# A three-helix minibinder against a Parapedobacter ECF sigma factor

A phenylalanine on one of the target's helices stood out in this site, ringed by side chains from the first and third helices of a 73-residue minibinder. The target was an RNA polymerase sigma-70 factor of the ECF subfamily, from Parapedobacter.

Target sequence: MQRNATLNDQMLMERLRKGDEVAFATLYDRYWPILFRQARRLLQDEDEIRDVLQDTFATLWEKAYTIEPTISLSAYLHALVRNRILNMFLRSKVKDKYLASLAHFSDQVEASADFAIREKQMAQRIEEEVNQLPEKMREVFELSRKDSLSYNEIAGKLHISQNTVKKQISNAIRQLRLKLGIF

Starting binder: DRRRRLLEQLQILFRIAQRYEERYGDDEEFKEQLNALFDEMVELARSIDDSEDAVEDFKDMQNQFAFLIITYR

Predicted complex (target, then binder):
């Protein structure tokens, strides 16, 4: 395995799970300026930005053992920053005790169920539109999505280039977006 | 307060999207599309007091997310 900043995240996280403070400091130095720029897009007060970042890294330190090895550390840290900023905006408009209430947990379950229904409805609409795609495009899309073949495997199976497979998938998705009004 | 309820529902949808990012964030195409959705969520939260279409925007956001997770692999 080659050494570079992105690949070393996995190695540093393994060390961090064991309490390695040097690994933590390395990750802190690597991500702090990146996350600062992310937060700066939304917050003008640098003290607020520093608080968000401090809380983000405190969470990383405390929760490192719960992070699945397959999760991108970059994605995890960006998500923590976005979540804290979103919560800051929401708290400025809603009292903190309402956010912590048991009614808040009940609303969380209701919203999750609503999305599950919407996802099922979307899946049915997509299946209907896939059946109307041009034959070659539909064939490529179904091999990728229903049979879980990689683009390389599809290319070999159908005797076409990987670039053709990519183009057919892209075209299929574009046509589905147009027909379903997803922009 | 309908506005407060919408903000809470947006927060919950955001948490659902986070779980997908945690599971599939290593796929760069998926990550890019999901990040665009996150940006829309933050913008809706920021601008909700000025938007007459906030409920419809949230509904569109749910549909975009559903489409993304069904079609992208």
């Amino acid at each position: 395995m080659q050494r570079n900043a992105t690949l070393n995240d996995q190695m540093l996280m393994e060390r961090l799970r064991k309490g390695d403070e040097v690994a933590f400091a390395t990750l802190y130095d690597r991500y702090w300026p990146i996350l600062f720029r992310q937060a700066r897009r939304l917050l003008q007060d640098e003290d607020e930005i520093r608080d968000v970042l401090q809380d983000t890294f405190a969470t990383l330190w405390e929760k490192a053992y719960t992070i699945e090895p397959t999760i991108s550390l970059s994605a995890y840290l960006h998500a923590l920053v976005r979540n804290r900023i979103l919560n800051m905006f929401l708290r400025s408009k809603v009292k903190d005790k309402y956010l912590a209430s048991l009614a808040h947990f009940s609303d969380q379950v209701e919203a999750s169920a609503d999305f599950a229904i919407r996802e099922k409805q979307m899946a049915q609409r997509i299946e209907e539109e896939v059946n109307q795609l041009p034959e070659k495009m539909r064939e490529v899309f179904e091999l990728s999505r229903k049979d879980s073949l990689s683009y390389n495997e599809i290319a070999g199976k159908l005797h076409i280039s990987q670039n053709t497979v990519k183009k057919q998938i892209s075209n299929a998705i574009r046509q589905l977006r147009l027909k379903l009004g997803i922009f | 307060d309908r506005r407060r309820r919408l903000l809470e529902q947006l927060q919950i949808l955001f948490r659902i999207a986070q779980r997908y990012e945690e599971r599939y964030g290593d796929d760069e195409e998926f990550k890019e599309q999901l990040n665009a959705l996150f940006d829309e969520m933050v913008e809706l939260a920021r601008s909700i007091d000025d938007s007459e279409d906030a409920v419809e925007d949230f509904k569109d956001m749910q549909n975009q997310f559903a489409f993304l997770i069904i079609t992208y692999r």

That phenylalanine was target F115. Binder helix 3 continued past it onto a hydrophobic patch around target M122, I126 and I173, while helices 1 and 2 met the target helix running from R82 to K93. All structures here were computational predictions, and each outcome was calculated from the modelled interface rather than measured. Each candidate was made from the incumbent, the best design up to that point, and compared with it.

## Helix 3 and the far end of helix 1

The candidate carrying I70M ranked far worse than the starting design. Binder I70, in helix 3, had nestled among target E119, M122, A123 and I126. The methionine variant could not be placed reliably, so its contacts were unknown. Both side chains are hydrophobic, which suggested that this spot preferred the compact, branched shape of isoleucine to a longer, more flexible chain.

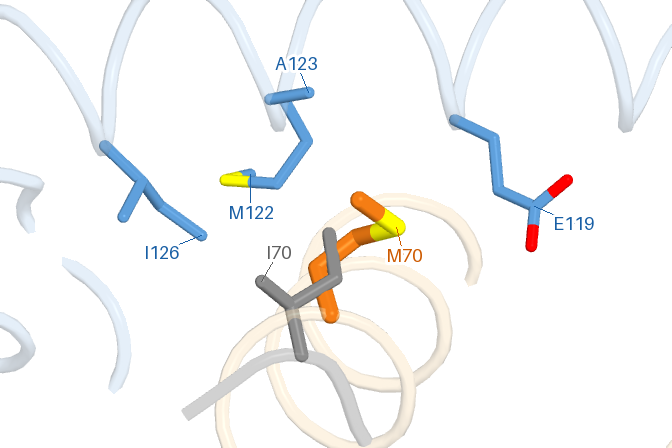
Binder mutation I70M, with the old side chain in gray, the new one in orange, and target E119, M122, A123 and I126 in blue. Each close-up shows one of several predicted models, with close polar atoms joined by dashes; the text counts only contacts that most of the models share.

E22R, near the end of helix 1, left predicted affinity about the same and was not kept. The glutamate had rested against target I71, whereas the arginine found no consistent partner, and binder F14 lost its contact with target R82. Indifference to a charge reversal suggested that position 22 contributed little.

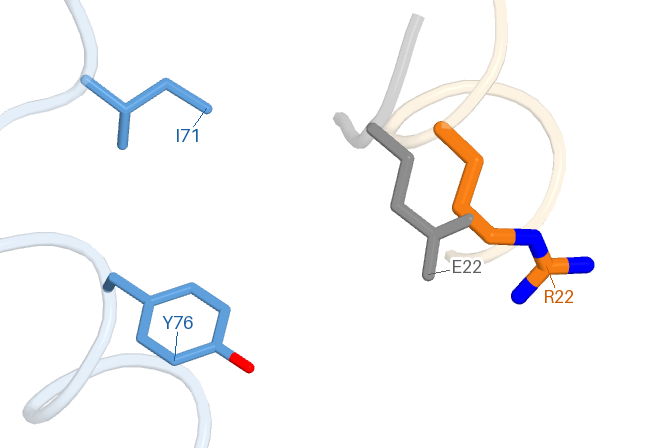
Binder mutation E22R near target I71 and Y76.

K59R and T71I, made together in helix 3, ranked better and gave a new incumbent. Binder residue 59 remained a positive charge near target R118, though it no longer packed against it. Binder residue 71 kept its backbone hydrogen bond to target R145 and, as isoleucine, also reached target I126, F141 and I173. Elsewhere, binder R73 gained a salt bridge to target E119, and binder I12 left target A111. Covering more hydrophobic surface was a plausible benefit, but this candidate alone could not separate the two mutations.

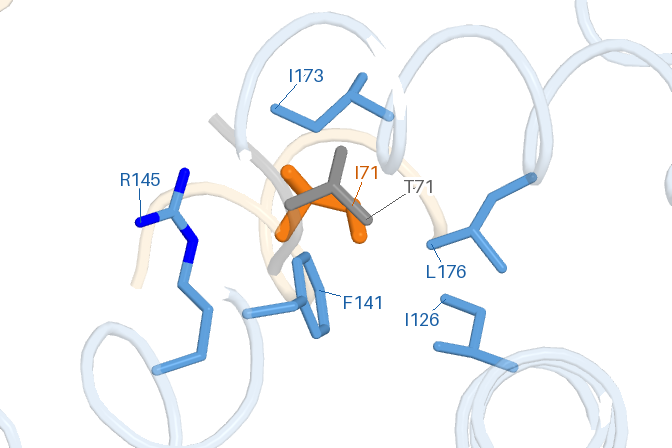
Binder mutation T71I among target I126, F141, R145, I173 and L176.

With Q62N, predicted affinity decreased, and the incumbent stayed. Binder Q62, in helix 3, had hydrogen-bonded to target D114 and R118. Asparagine still lay against R118 but made neither bond. It carries the same amide on a chain shorter by one carbon, so it probably lacked the reach.

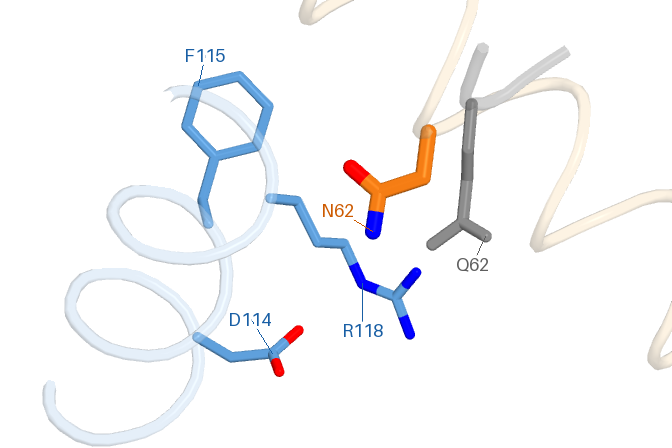
Binder mutation Q62N beside target D114, F115 and R118.

## Helix 2 and the start of helix 1

V42L was predicted to be advantageous and was carried forward. In helix 2, binder V42 had touched target L42, L86 and F89. Leucine retained target L42 and L86 and exchanged F89 for R82 and I85, so its extra length seemed to fit this largely nonpolar surface better. Binder Q18 also gained a hydrogen bond to target N83, while the salt bridge from binder R73 to target E119 dropped out.

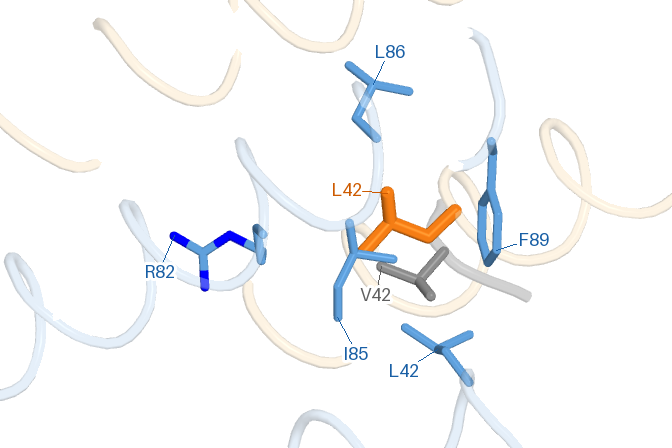
Binder mutation V42L facing target L42, R82, I85, L86 and F89.

Predicted affinity increased with R3L, which joined the incumbent. Binder R3 had no stable contact in the preceding incumbent, and leucine only grazed target K93, so direct packing explained little. Removing a positive charge near that lysine may have helped the surroundings settle: binder R46 gained a hydrogen bond to the backbone of target L42, and the backbone of binder I48 gained one to target K93.

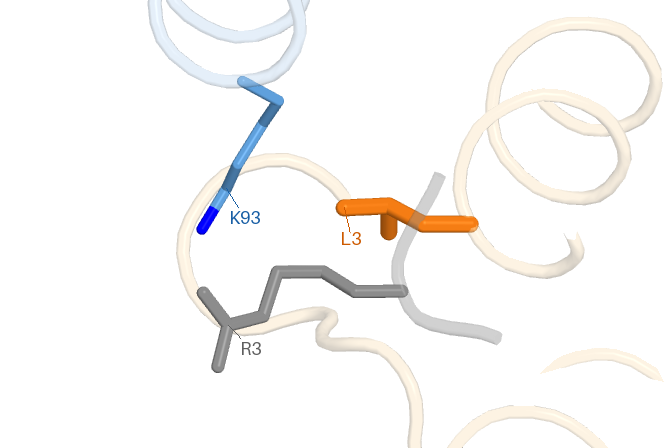
Binder mutation R3L next to target K93.

E8R was predicted to be tolerated, with no clear gain, and was left behind. Binder E8 had only brushed target L102 and F105. Arginine lay against target Y98 and D107 and formed a salt bridge with the latter, while binder L7 and I12 picked up target V94 and Q108, respectively. These added contacts did not explain the unchanged ranking, although exposed salt bridges often barely repay the cost of shedding water.

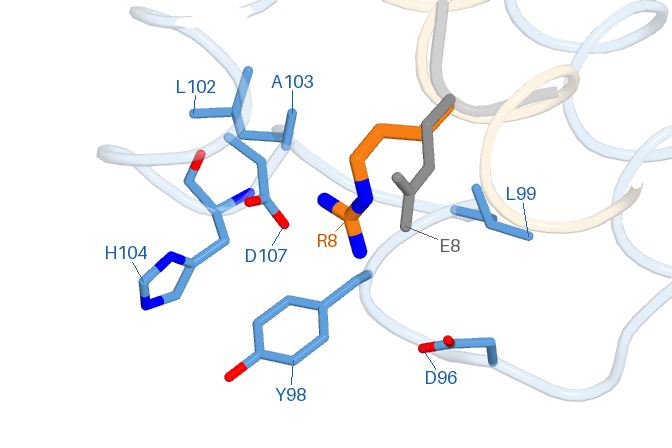
Binder mutation E8R with nearby target residues including Y98, L102 and D107.

## Polar contacts at target R118, N83 and R82

The Q62I candidate ranked worse than the incumbent. Isoleucine leaned on target F115 but could not replace the glutamine's hydrogen bonds to target D114 and R118. Contacts also changed farther away: binder D27 gained a hydrogen bond to target Y151, for example, while binder F65 lost target F115 and binder L42 lost target R82. Nonpolar packing appeared to be a poor exchange for bonding to the charged pair.

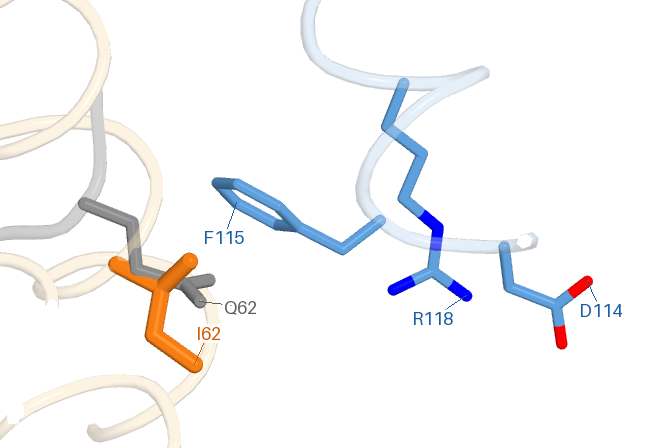
Binder mutation Q62I beside target D114, F115 and R118.

Q18Y made little difference to the ranking, so glutamine remained. Tyrosine at this helix 1 position preserved the hydrogen bond to target N83 and added packing against target A79 and N83. Binder F14 meanwhile lost target R82, which may have offset whatever the new ring contributed.

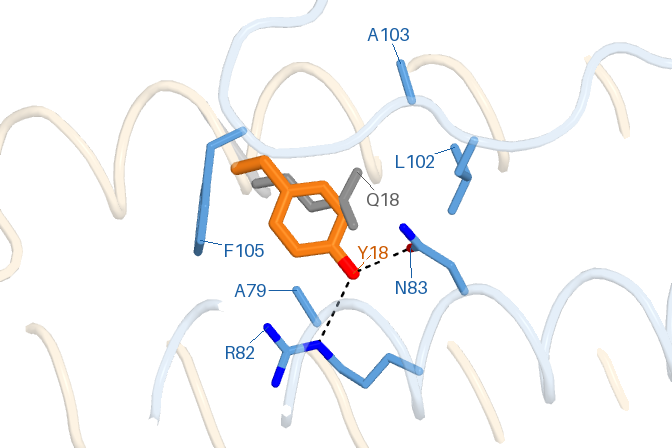
Binder mutation Q18Y with nearby target residues including A79, R82 and N83.

The pair E21P and A45G was predicted to be severely damaging and was discarded. Binder E21 had formed a salt bridge with target R82, and binder A45 had sat against target F89. No dependable binding arrangement emerged for the variant. Proline removes the charge and interrupts helical hydrogen bonding, while glycine removes a packing methyl group and loosens a helix, so either or both could have been responsible.

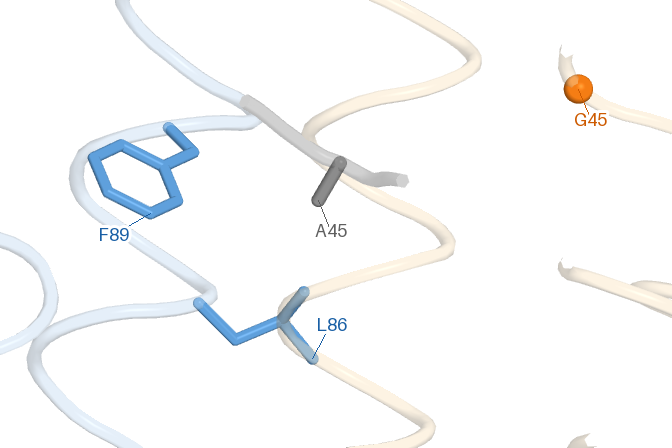
Binder mutation A45G near target L86 and F89, with the variant overlaid on the incumbent's pose.

## Packing near target K93 and M122

R46V lowered predicted affinity and was not adopted. Valine at this helix 2 position kept the contact with target F89 and the backbone hydrogen bond to target K93. It could not make the arginine's hydrogen bond to the backbone of target L42, and the bond from binder I48 to target K93 disappeared too. The long polar side chain had probably helped hold this end of the helix in place.

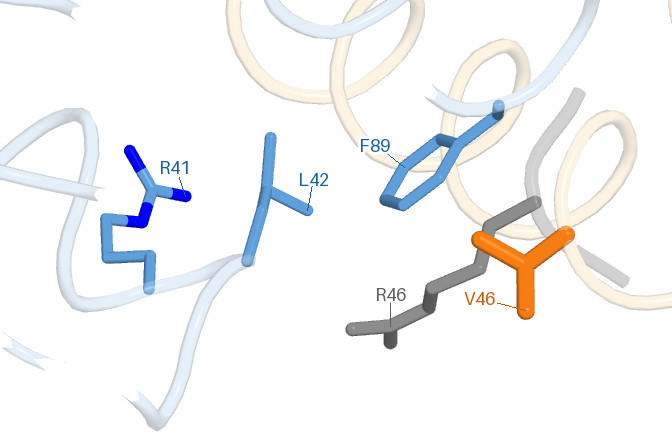
Binder mutation R46V near target R41, L42 and F89.

F67E ranked far below the incumbent. Binder F67, in helix 3, had been surrounded by target M122, I126, I173, L176, R177, L180 and I182, and the glutamate variant yielded no trustworthy pose. The likely cause was the loss of a large ring together with the placement of a charge in a mostly hydrophobic pocket, for which nearby target R177 apparently could not compensate.

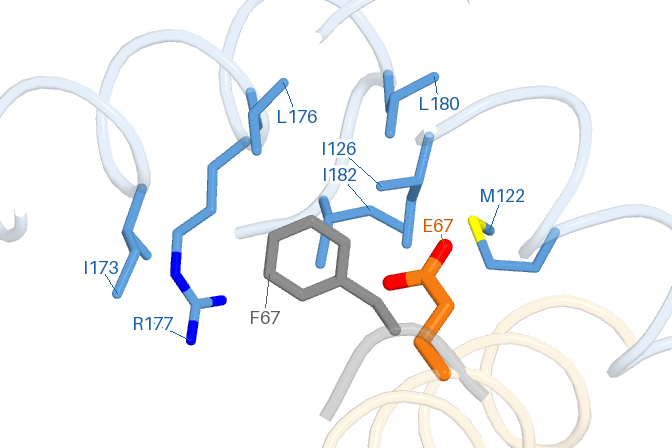
Binder mutation F67E overlaid on the incumbent's pose, among target M122, I126, I173, L176, R177, L180 and I182.

L7V ranked better and became part of the incumbent. In helix 1, binder L7 had contacted target L90 and K93, whereas valine contacted L90 and V94. Binder A45 now reached target L90, and binder I48, in the loop after helix 2, settled against target K93. The smaller side chain may have made room for these neighbours to close in.

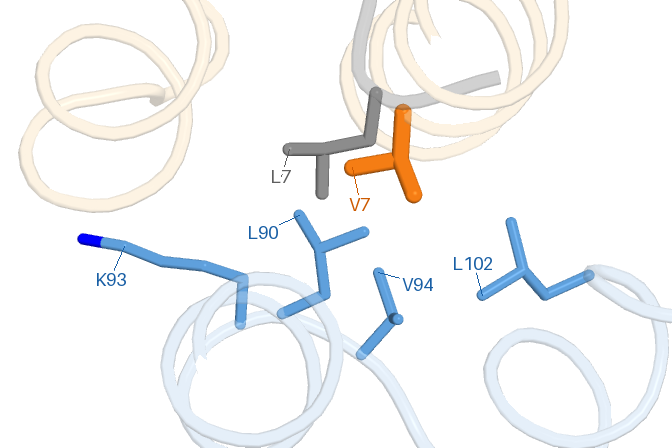
Binder mutation L7V beside target L90, K93, V94 and L102.

## Helix 3 from target R118 to F141

Predicted affinity decreased sharply with Q62V, and glutamine was retained. Valine lost the hydrogen bonds to target D114 and R118 and scarcely reached the latter. The binder shifted, gaining contacts such as a salt bridge from its D27 to target R145, while its I12, L42 and E43 lost target F105, I85 and L42, respectively. Asparagine, isoleucine and valine had all forfeited the same hydrogen bonds, suggesting that position 62 needed both length and a polar tip.

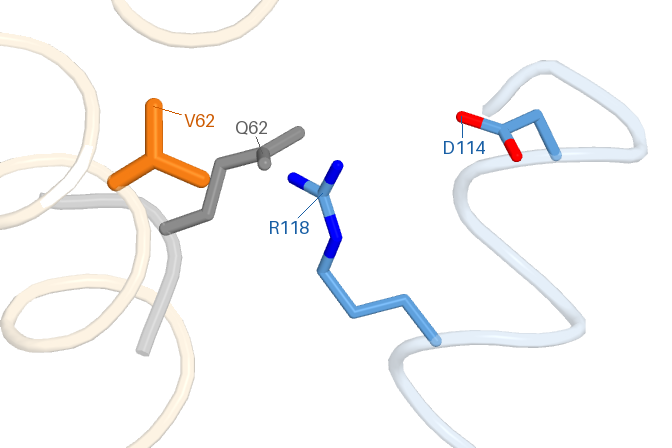
Binder mutation Q62V beside target D114 and R118.

The reversion R59K was predicted to be neutral, so arginine stayed. Binder R59 had placed its charge close to target R118, and the similarly positive lysine made only glancing contact there. Although the background had changed in the meantime, this result pointed to T71I as the likelier source of the earlier paired gain.

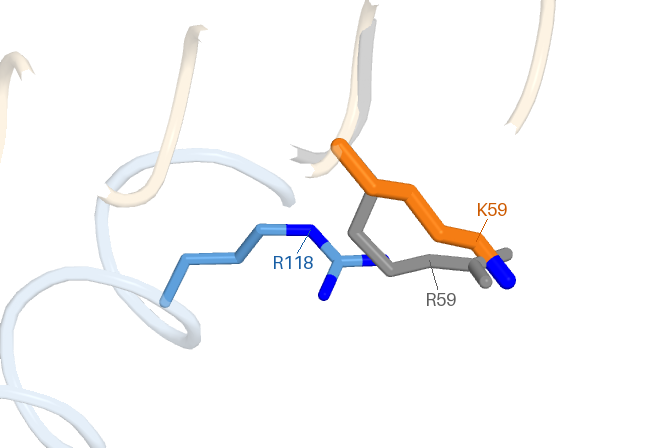
Binder mutation R59K next to target R118.

I71A was predicted to be highly damaging and was dropped. Binder I71 had covered target I126, F141 and I173, and with alanine the model could not settle on a reliable complex. Alanine could in principle still make the backbone hydrogen bond to target R145, so the missing hydrophobic bulk was the more probable cause. That also fitted the original threonine, which was intermediate in size and had supported a pose without the isoleucine's packing.

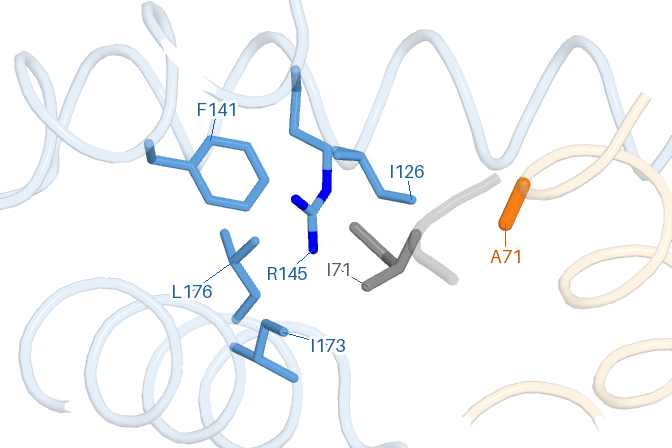
Binder mutation I71A overlaid on the incumbent's pose, among target I126, F141, R145, I173 and L176.

## Helix 1 against target L86

The F14Y candidate ranked about level with the incumbent and did not replace it. Tyrosine kept the phenylalanine's packing against target R82 and L86 and added hydrogen bonds to target R82 and N83, including the N83 backbone. Binder I12 lost its contact with target F105. The new bonds may only have balanced that loss and the cost of taking a hydroxyl out of water.

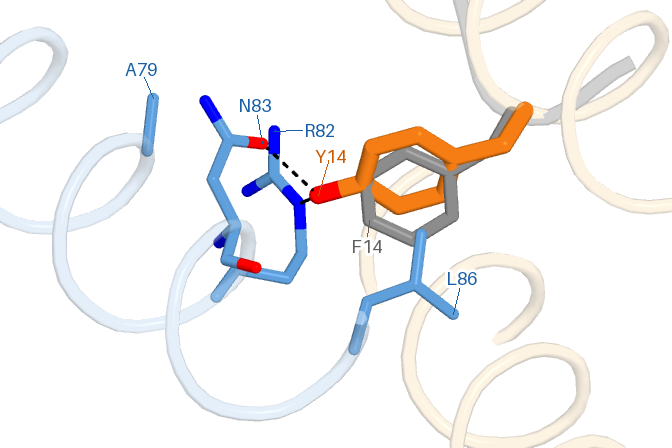
Binder mutation F14Y near target A79, R82, N83 and L86.

## The whole interface

The best design carried R3L, L7V, V42L, K59R and T71I. It ranked far better than the starting design, and its interface was predicted with confidence.

Final binder: DRLRRLVEQLQILFRIAQRYEERYGDDEEFKEQLNALFDEMLELARSIDDSEDAVEDFRDMQNQFAFLIIIYR

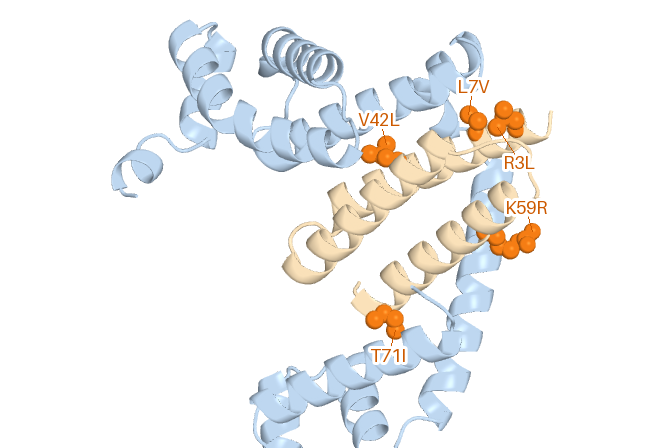
The final complex, with the target in pale blue, the binder in pale orange, and side chains that differ from the start as orange spheres.

The predictions favored a binder whose helix 3 filled the target's hydrophobic patch with well-matched shapes: a large nonpolar ring at F67 and isoleucines at 70 and 71. They also favored glutamine at binder position 62, long enough to bond with target D114 and R118. Binder L13, I16, F65, A66 and I69 enclosed target F115, although no mutation tested them.

Along the target helix bearing R82 and K93, the preferred binder residues were leucine at 42, the small branched valine at 7, an uncharged leucine at 3, and arginine at 46 to reach the target backbone. The substitutions tried at binder positions 8, 14, 18, 22 and 59 made little predicted difference, even when they added polar contacts. The changes to avoid were a negative charge at 67, methionine at 70, a very small side chain at 71, shorter or nonpolar residues at 62, valine at 46, and the combination of proline at 21 with glycine at 45.